# Mutating an antibody Fv against a DUF2325 domain

The starting design is an antibody Fv, with heavy (HC) and light (LC) chains, set against a DUF2325 domain-containing protein from Desulfovibrio.

Target: MSITLIGGIDRLKQDYIKTAKKRGVELKCILHDTPDFKARIGSPDAVVIFTKQISHEARRKALEHAKSQNIQVHMLHSCSVSSLWKCIQGR

Starting design: VH: EVKLLESGPGLVQPSQTLSLTCTVSGFSVTSYDVSWVRQPPGKGLEWIAAIDIDGDKDYNSALKSRLSINRDTSKSQVFLKMNSLQTEDTAIYFCTRGEWQGGFGYWGPGTMVTVSS VL: DIQMTQSPPSLSASLGDKVTITCQASQDVILLLAWYQQKPGKAPRQLIRYADTLELGTPSRFSGSGSGRDFSFSISNVASEDIASYYCLQYDDGFTFGAGTKLEIK

Folding the sequences together gives this model.
Amino acid sequence: MSITLIGGIDRLKQDYIKTAKKRGVELKCILHDTPDFKARIGSPDAVVIFTKQISHEARRKALEHAKSQNIQVHMLHSCSVSSLWKCIQGR
Amino acid sequence: EVKLLESGPGLVQPSQTLSLTCTVSGFSVTSYDVSWVRQPPGKGLEWIAAIDIDGDKDYNSALKSRLSINRDTSKSQVFLKMNSLQTEDTAIYFCTRGEWQGGFGYWGPGTMVTVSS
Amino acid sequence: DIQMTQSPPSLSASLGDKVTITCQASQDVILLLAWYQQKPGKAPRQLIRYADTLELGTPSRFSGSGSGRDFSFSISNVASEDIASYYCLQYDDGFTFGAGTKLEIK
């Protein structure tokens, strides 16, 4: 299972990755908007968006890409490692 | 099975404080956000407050100065308080679960609150 | 804060008609708009998320469209069980319901 995480806190990046690995999830983290943003999202099984930690334009790009590719989206208002863990454990 | 159930006083007087409880089952308040939504008789829906999975709170800006939302995770309960009640606060109050994909997928039946002398 | 302007406030339709309801947001909400049905005396039910994606169990005669600030909801082949009030909800920044549209069948 693969997940692209969008947003979040830079210092927690390795904690996000560790949390995903404990559940057997391949996590790609995109913490900032870049010119290749949609290409970096790719075609994961799901996209998780930390809505408080990403620009409105980056949120638009992510949602439009996920919708065009029929990718499941999870929007989280929290950016904590525990919120990511709970989102992943529902698999 | 996911369930939400509101409880409250029914009839209250102006200037008093409203206290509502939402008791949930079939999910954890640490896994899904919970919101309160009210509906005055014959009128539309109004979102009023939410508490997220980490316990962070959000309020309707027009009502924020009078509102407090809290939870007790061990009892699976979410609480709403509203100070300085007025007759226009008469409404059905619903608690509802925020879905990860957005919006509100599960609702309680609502509890009627009448603010009258 | 985001305001939602929903119109019309009420509709009267014959069985089999197509009806359309609109919502306009005061600012761009991307595609983060849902549509709800509320039958008298009941809690609301979410019919559509992401402006146009039908929830499981929503009949295919219901549809949504739009993005940004302008959104539409339609019921084709209106049936008697569609008597209800309908609301849009933006969930991009906080939550704001439209004022609602009451549908009656004649």

Numbering is sequential along each chain, and residues without HC or LC belong to the target. All structures and outcomes are computed predictions, untested by experiment.

The light chain lies along the helix bearing H56, R59, R60, L63 and K67. The heavy chain meets the H74–M75 strand through CDR-H3, and the stretch from S78 to K86 through its other CDRs. Each step mutates the parent, the best design so far.

## LC I30T

What happens when LC I30 becomes threonine? The design ranks far worse. The isoleucine lies against H56, R59, R60 and L63, whereas the variant has no reliable placement. Smaller and more polar, threonine probably covers this helix face poorly.

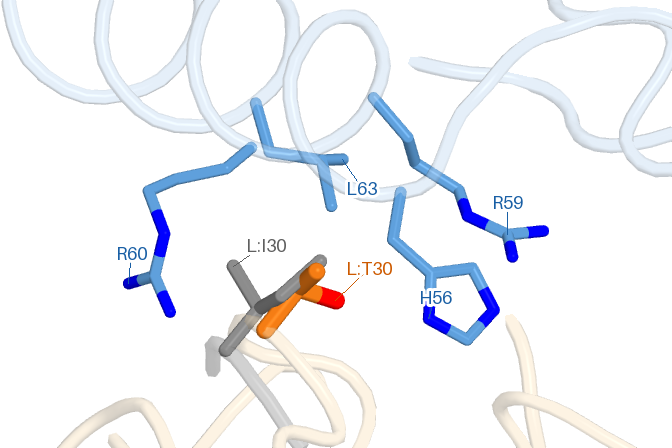
LC I30T beside H56, R59, R60 and L63, with the old side chain gray, the new one orange and target residues blue. These views use one predicted model apiece and draw its polar contacts as dashes; a bond that most other predictions lack is treated as absent in the text.

## HC D54Y

How does tyrosine fare at HC 54? It is much less likely to bind, by the model. The aspartate hydrogen-bonds to S78 and S80, and with tyrosine no dependable pose emerges. A large ring presumably cannot reproduce a short carboxylate's bonds.

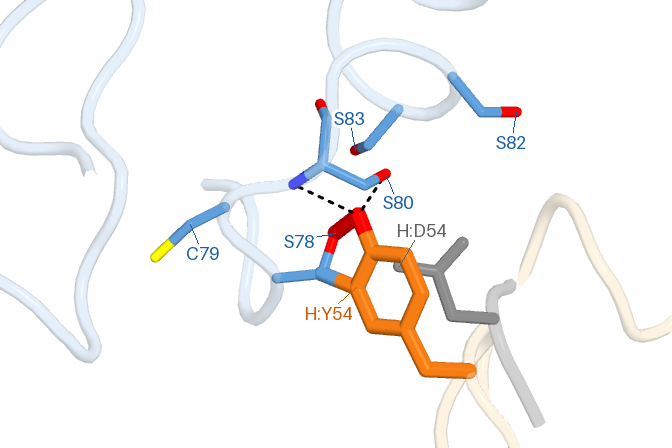
HC D54Y with S78, S80, S82 and S83.

## LC Y91G

What follows from removing the LC Y91 side chain? Affinity is expected to fall sharply. The ring rests on M75, and without it the model cannot settle on a complex. Glycine likely uncovers the methionine and loosens CDR-L3.

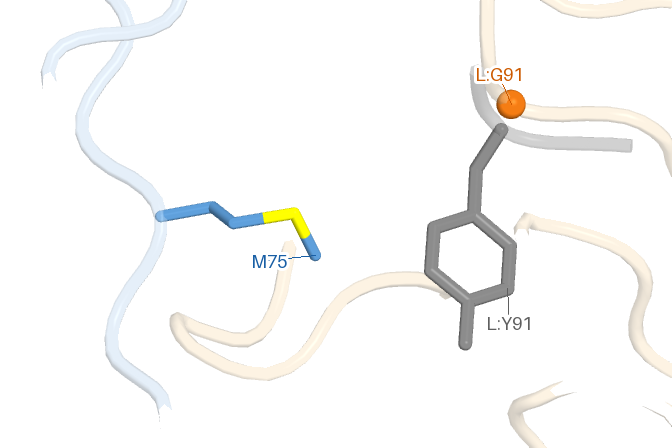
LC Y91G with M75.

## HC Q101D

And aspartate for glutamine in CDR-H3? This ranks better and becomes the parent. The glutamine only grazes Q72, V73 and M75, while the shorter aspartate settles against V73. HC D54 gains a salt bridge to K86 and HC W100 reaches R91, although HC T30 loses a hydrogen bond to K86 and LC L32 leaves M75. The benefit may come from this wider resettling.

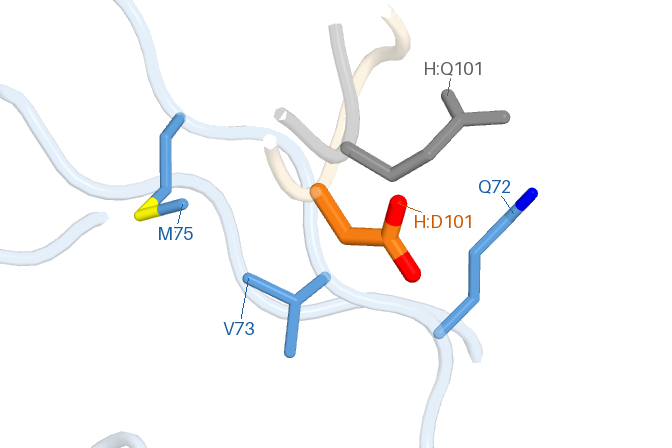
HC Q101D with Q72, V73 and M75.

## HC W100P/D101Q, LC T53R

What do two CDR-H3 mutations and a light-chain arginine do together? They rank worse. Proline keeps the tryptophan's H74 contact and backbone hydrogen bond with M75, but gives up Q72, G90 and R91. The arginine finds no lasting partner, and the HC D54–K86 salt bridge disappears. Undoing the previous gain at HC 101 may contribute.

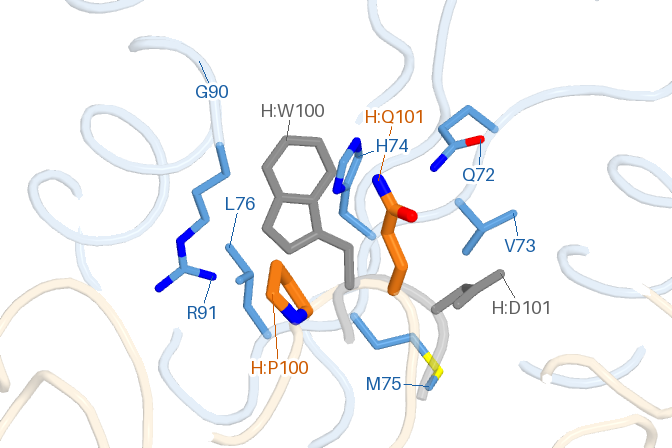
HC W100P/D101Q with Q72, V73, H74, M75, G90 and R91.

## HC D52N/G102I, LC D92S

What if two aspartates turn neutral and a glycine grows? The model makes binding far less likely. LC S92 retains a backbone hydrogen bond to R59 but loses the aspartate's salt bridge there and its hold on H56. Neither HC position has much target contact before or after. The lost charge pair is a plausible cause, though it is not isolated.

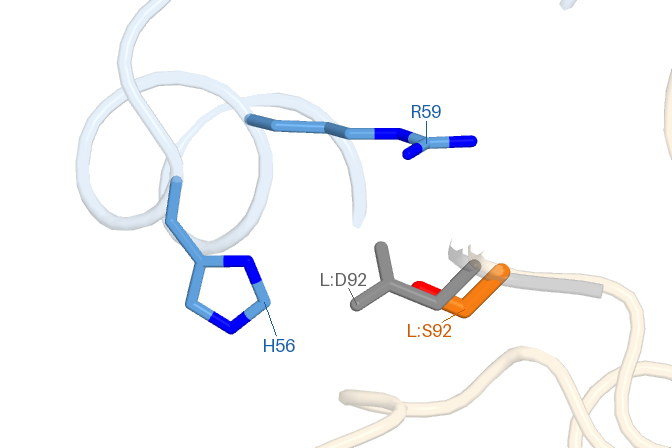
LC D92S with H56 and R59.

## HC V29L/I53F/W100L

How does a reshuffle of hydrophobic side chains do? It ranks far worse. HC F53 adds L76 and S83 to the isoleucine's K86 contact, while HC L100 keeps H74 and M75 but drops Q72, G90 and R91. HC 29 stays off the target. Any of these mutations could be responsible.

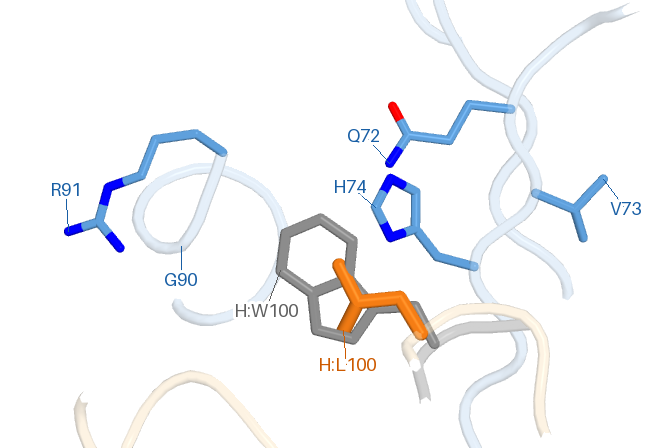
HC W100L with Q72, H74, G90 and R91.

## HC D54F

What about phenylalanine at HC 54? A large drop in affinity is expected. The ring touches L76, S78, S83 and K86, but forfeits the hydrogen bonds to S78 and S80 and the K86 salt bridge. LC Y91 also leaves M75. Taken with tyrosine, this suggests that aromatic packing cannot replace the polar bonds here.

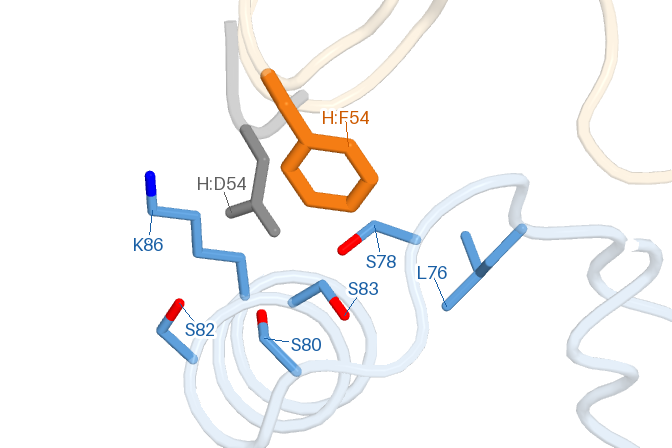
HC D54F with L76, S78, S80, S83 and K86.

## HC W100I/D101Q, LC L31I

Where does isoleucine at HC 100 and LC 31 lead, with glutamine back at HC 101? The variant ranks worse. HC I100 holds only H74 and the M75 backbone, HC Q101 skims the strand, and LC 31 stays marginal to K67. As in the earlier return to glutamine, the HC D54–K86 salt bridge goes, hinting that the two are linked.

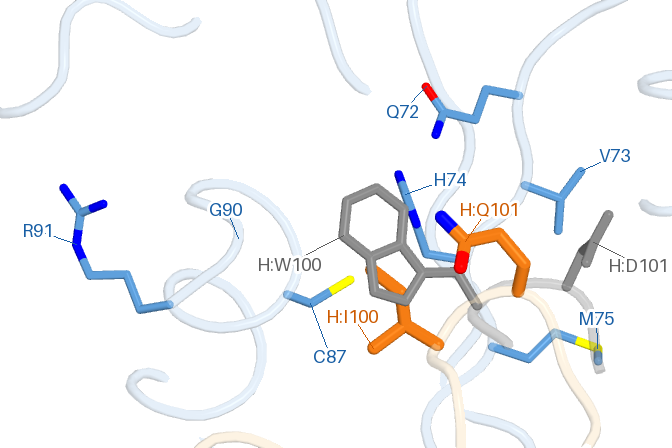
HC W100I/D101Q with Q72, V73, H74, M75, G90 and R91.

## HC D58W/G98V/W100P

What does proline at HC 100 do alongside a new tryptophan and valine? This combination is more likely to bind, by the model, and is carried forward. HC W58 reaches H77, which the aspartate did not, while HC V98 stays clear of the target. Proline keeps H74, R91 and the M75 backbone bond. HC S31 now meets G90 and R91, and HC T30 meets K86, though HC D101 slips off V73. The credit cannot be divided, but HC 100 evidently need not be tryptophan.

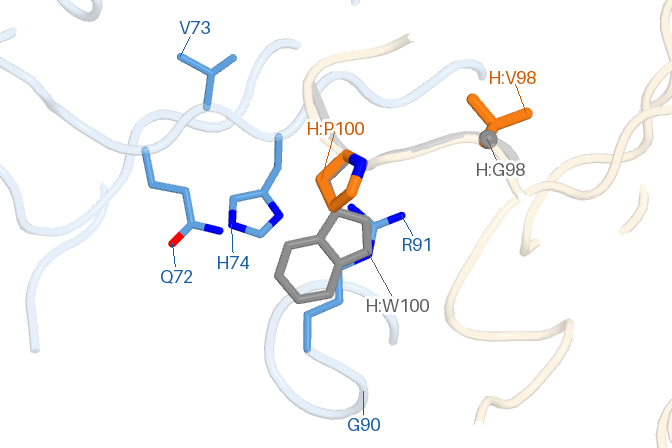
HC G98V/W100P with Q72, H74, G90 and R91.

## HC I53L

What difference does moving a methyl branch make? Leucine is expected to enhance affinity and gives the next parent. It keeps S83 and K86 and adds L76 and C87, while a backbone hydrogen bond to K86 is lost. Branching farther from the backbone probably fits this partly hydrophobic patch better. Nearby, HC D52 takes over a hydrogen bond to S78 from HC D54.

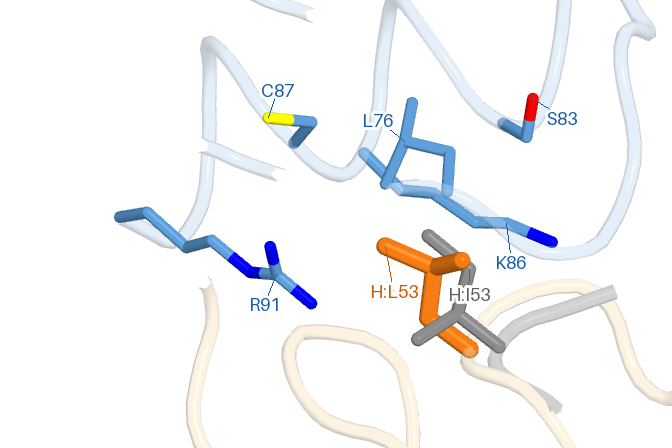
HC I53L with L76, S83, K86 and C87.

## HC D54G/D56N/W58Y

How does CDR-H2 respond to glycine, asparagine and tyrosine? It ranks worse. Glycine removes the bonds to S80, S82 and K86, while HC N56 and HC Y58 only brush S78 and H77. Even the unmutated HC D52 lets go of H77 and S78, suggesting that the loop's contacts support one another.

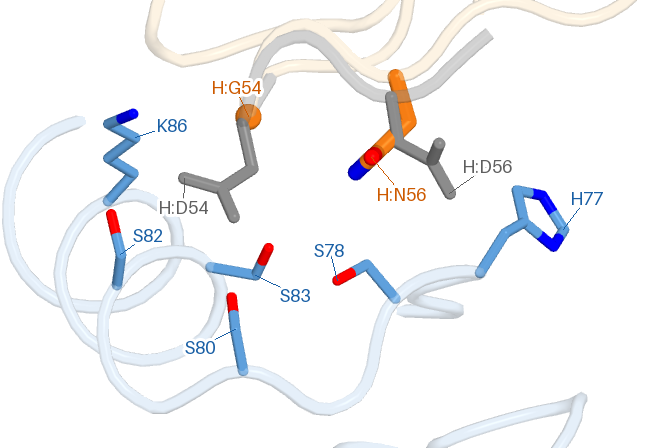
HC D54G/D56N with H77, S78, S80, S82 and K86.

## HC D52Y, LC I30T/L32F

What comes of two new rings and threonine at LC 30? Binding becomes far less likely by the model, which finds no trustworthy pose. In the parent, HC D52 holds H77 and S78, and LC L32 covers L63 and M75. LC I30T alone was very costly earlier, so the rings cannot be judged separately.

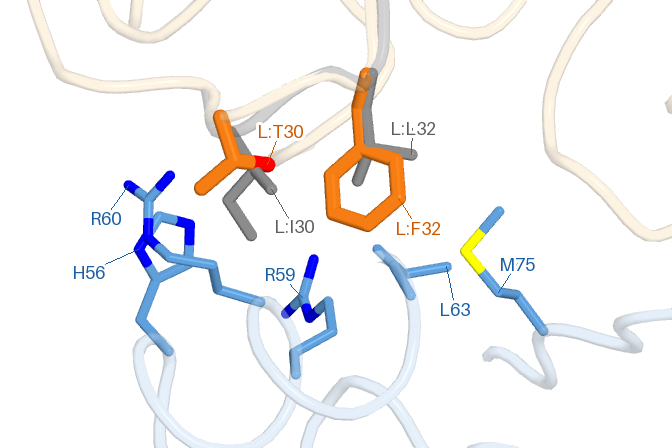
LC I30T/L32F laid onto the parent's pose, with H56, R59, R60, L63 and M75.

## HC T30V

What happens when a hydroxyl becomes a methyl at HC 30? The rank is essentially unchanged, and the parent stays. Valine leans on K86, which threonine hardly reaches, and LC Y50 regains a backbone hydrogen bond to K67. These added contacts bring no evident benefit.

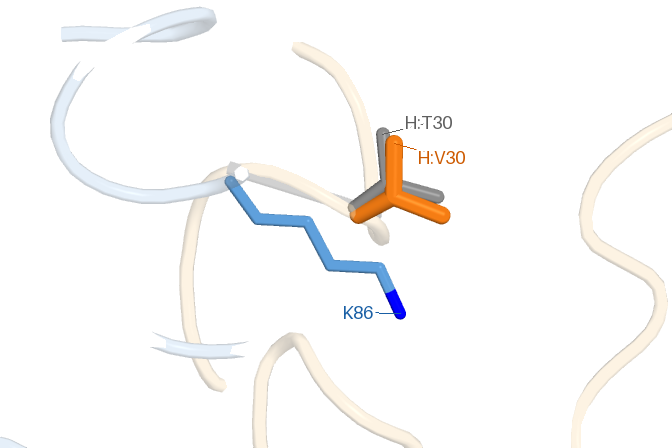
HC T30V with K86.

## LC I30H

How does histidine do at LC 30? It is expected to reduce affinity greatly. No convincing complex forms to replace the isoleucine's fit against H56, R59, R60 and L63. Like threonine, histidine brings polarity to a spot that seems to favor hydrocarbon.

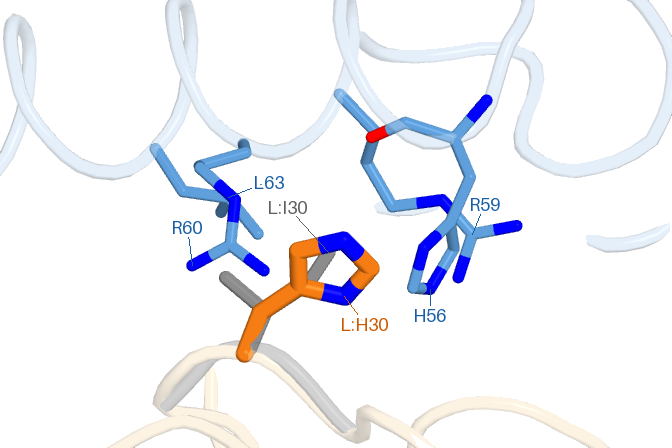
LC I30H laid onto the parent's pose, with H56, R59, R60 and L63.

## HC D101Y

And tyrosine at HC 101? It ranks about level with the parent, which is kept. Where aspartate sits against V73, the ring only grazes V73 and M75. Negative charge therefore seems dispensable in this parent, and the contacts do not fully explain aspartate's earlier advantage over glutamine.

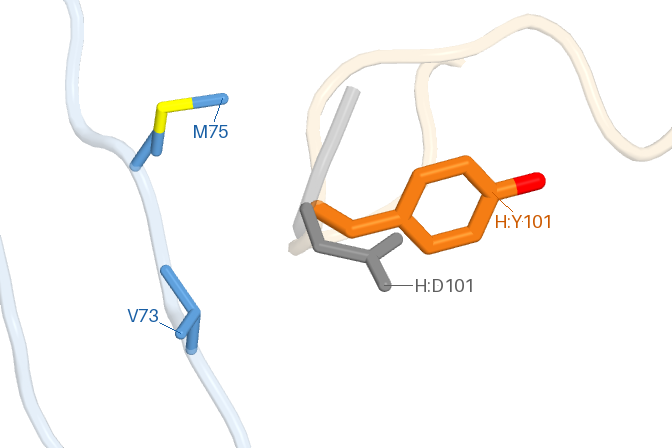
HC D101Y with V73 and M75.

## HC D56E

What does an extra methylene do at HC 56? Predicted affinity hardly moves, so aspartate remains. Both acids rest against S78, and the contact apparently tolerates either length.

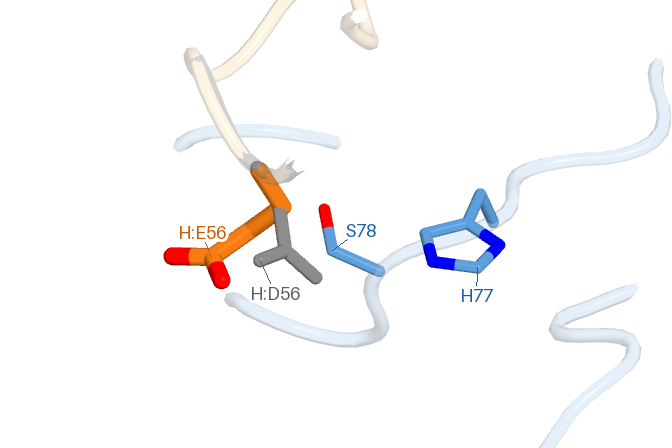
HC D56E with H77 and S78.

## HC D52E/G102S, LC I30K

How do glutamate, serine and lysine fare together? They rank far worse, and the pose is uncertain. Lysine would put positive charge beside R59 and R60, and glutamate may overshoot the aspartate's bonds to S78. HC G102 only skirts M75 in the parent. Earlier results make LC 30 a suspect without clearing the others.

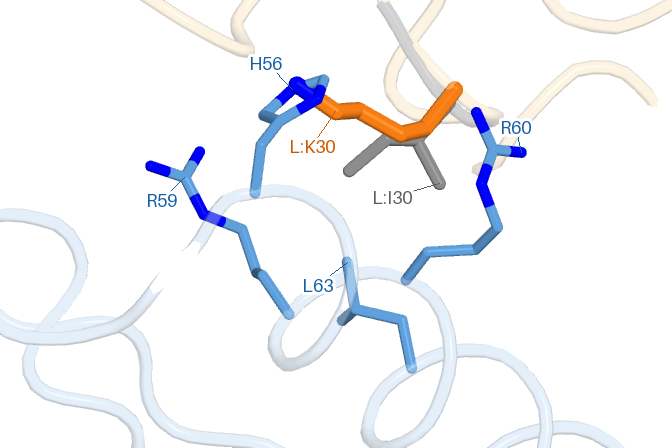
LC I30K laid onto the parent's pose, with H56, R59, R60 and L63.

## The resulting design

The best design carries HC I53L/D58W/G98V/W100P/Q101D with the original light chain. It ranks far better than the start, and its interface is predicted with confidence.

Final design: VH: EVKLLESGPGLVQPSQTLSLTCTVSGFSVTSYDVSWVRQPPGKGLEWIAAIDLDGDKWYNSALKSRLSINRDTSKSQVFLKMNSLQTEDTAIYFCTRVEPDGGFGYWGPGTMVTVSS VL: DIQMTQSPPSLSASLGDKVTITCQASQDVILLLAWYQQKPGKAPRQLIRYADTLELGTPSRFSGSGSGRDFSFSISNVASEDIASYYCLQYDDGFTFGAGTKLEIK

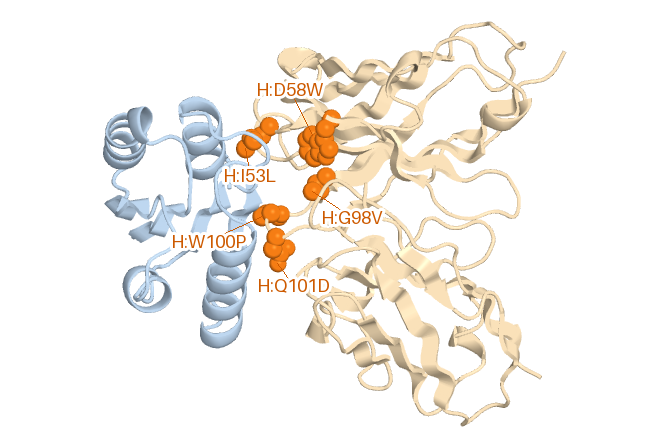
The final complex, with the target pale blue, the binder pale orange and side chains that differ from the start as orange spheres.

## What this target wants

Along the H56–K67 helix, the predictions favor an aliphatic side chain ringed by acids: LC I30 in the middle, with LC D28, LC D92 and LC D52 paired with R60, R59 and K67. Beside it, LC Y91 and LC L32 cover M75.

On the heavy chain, they favor leucine at HC 53 against L76 and C87, and aspartate at HC 54 for S80, S82 and K86. HC D52 bonds to S78 and HC W58 meets H77, though neither was tested alone. HC 100 keeps its backbone bond to M75 with several side chains, and proline serves in the best combination. HC 30, HC 56 and HC 101 allow some variation, with glutamine less favored at HC 101.

The clearest things to avoid, by the model, are polar residues at LC 30, aromatic rings at HC 54 and glycine at LC 91.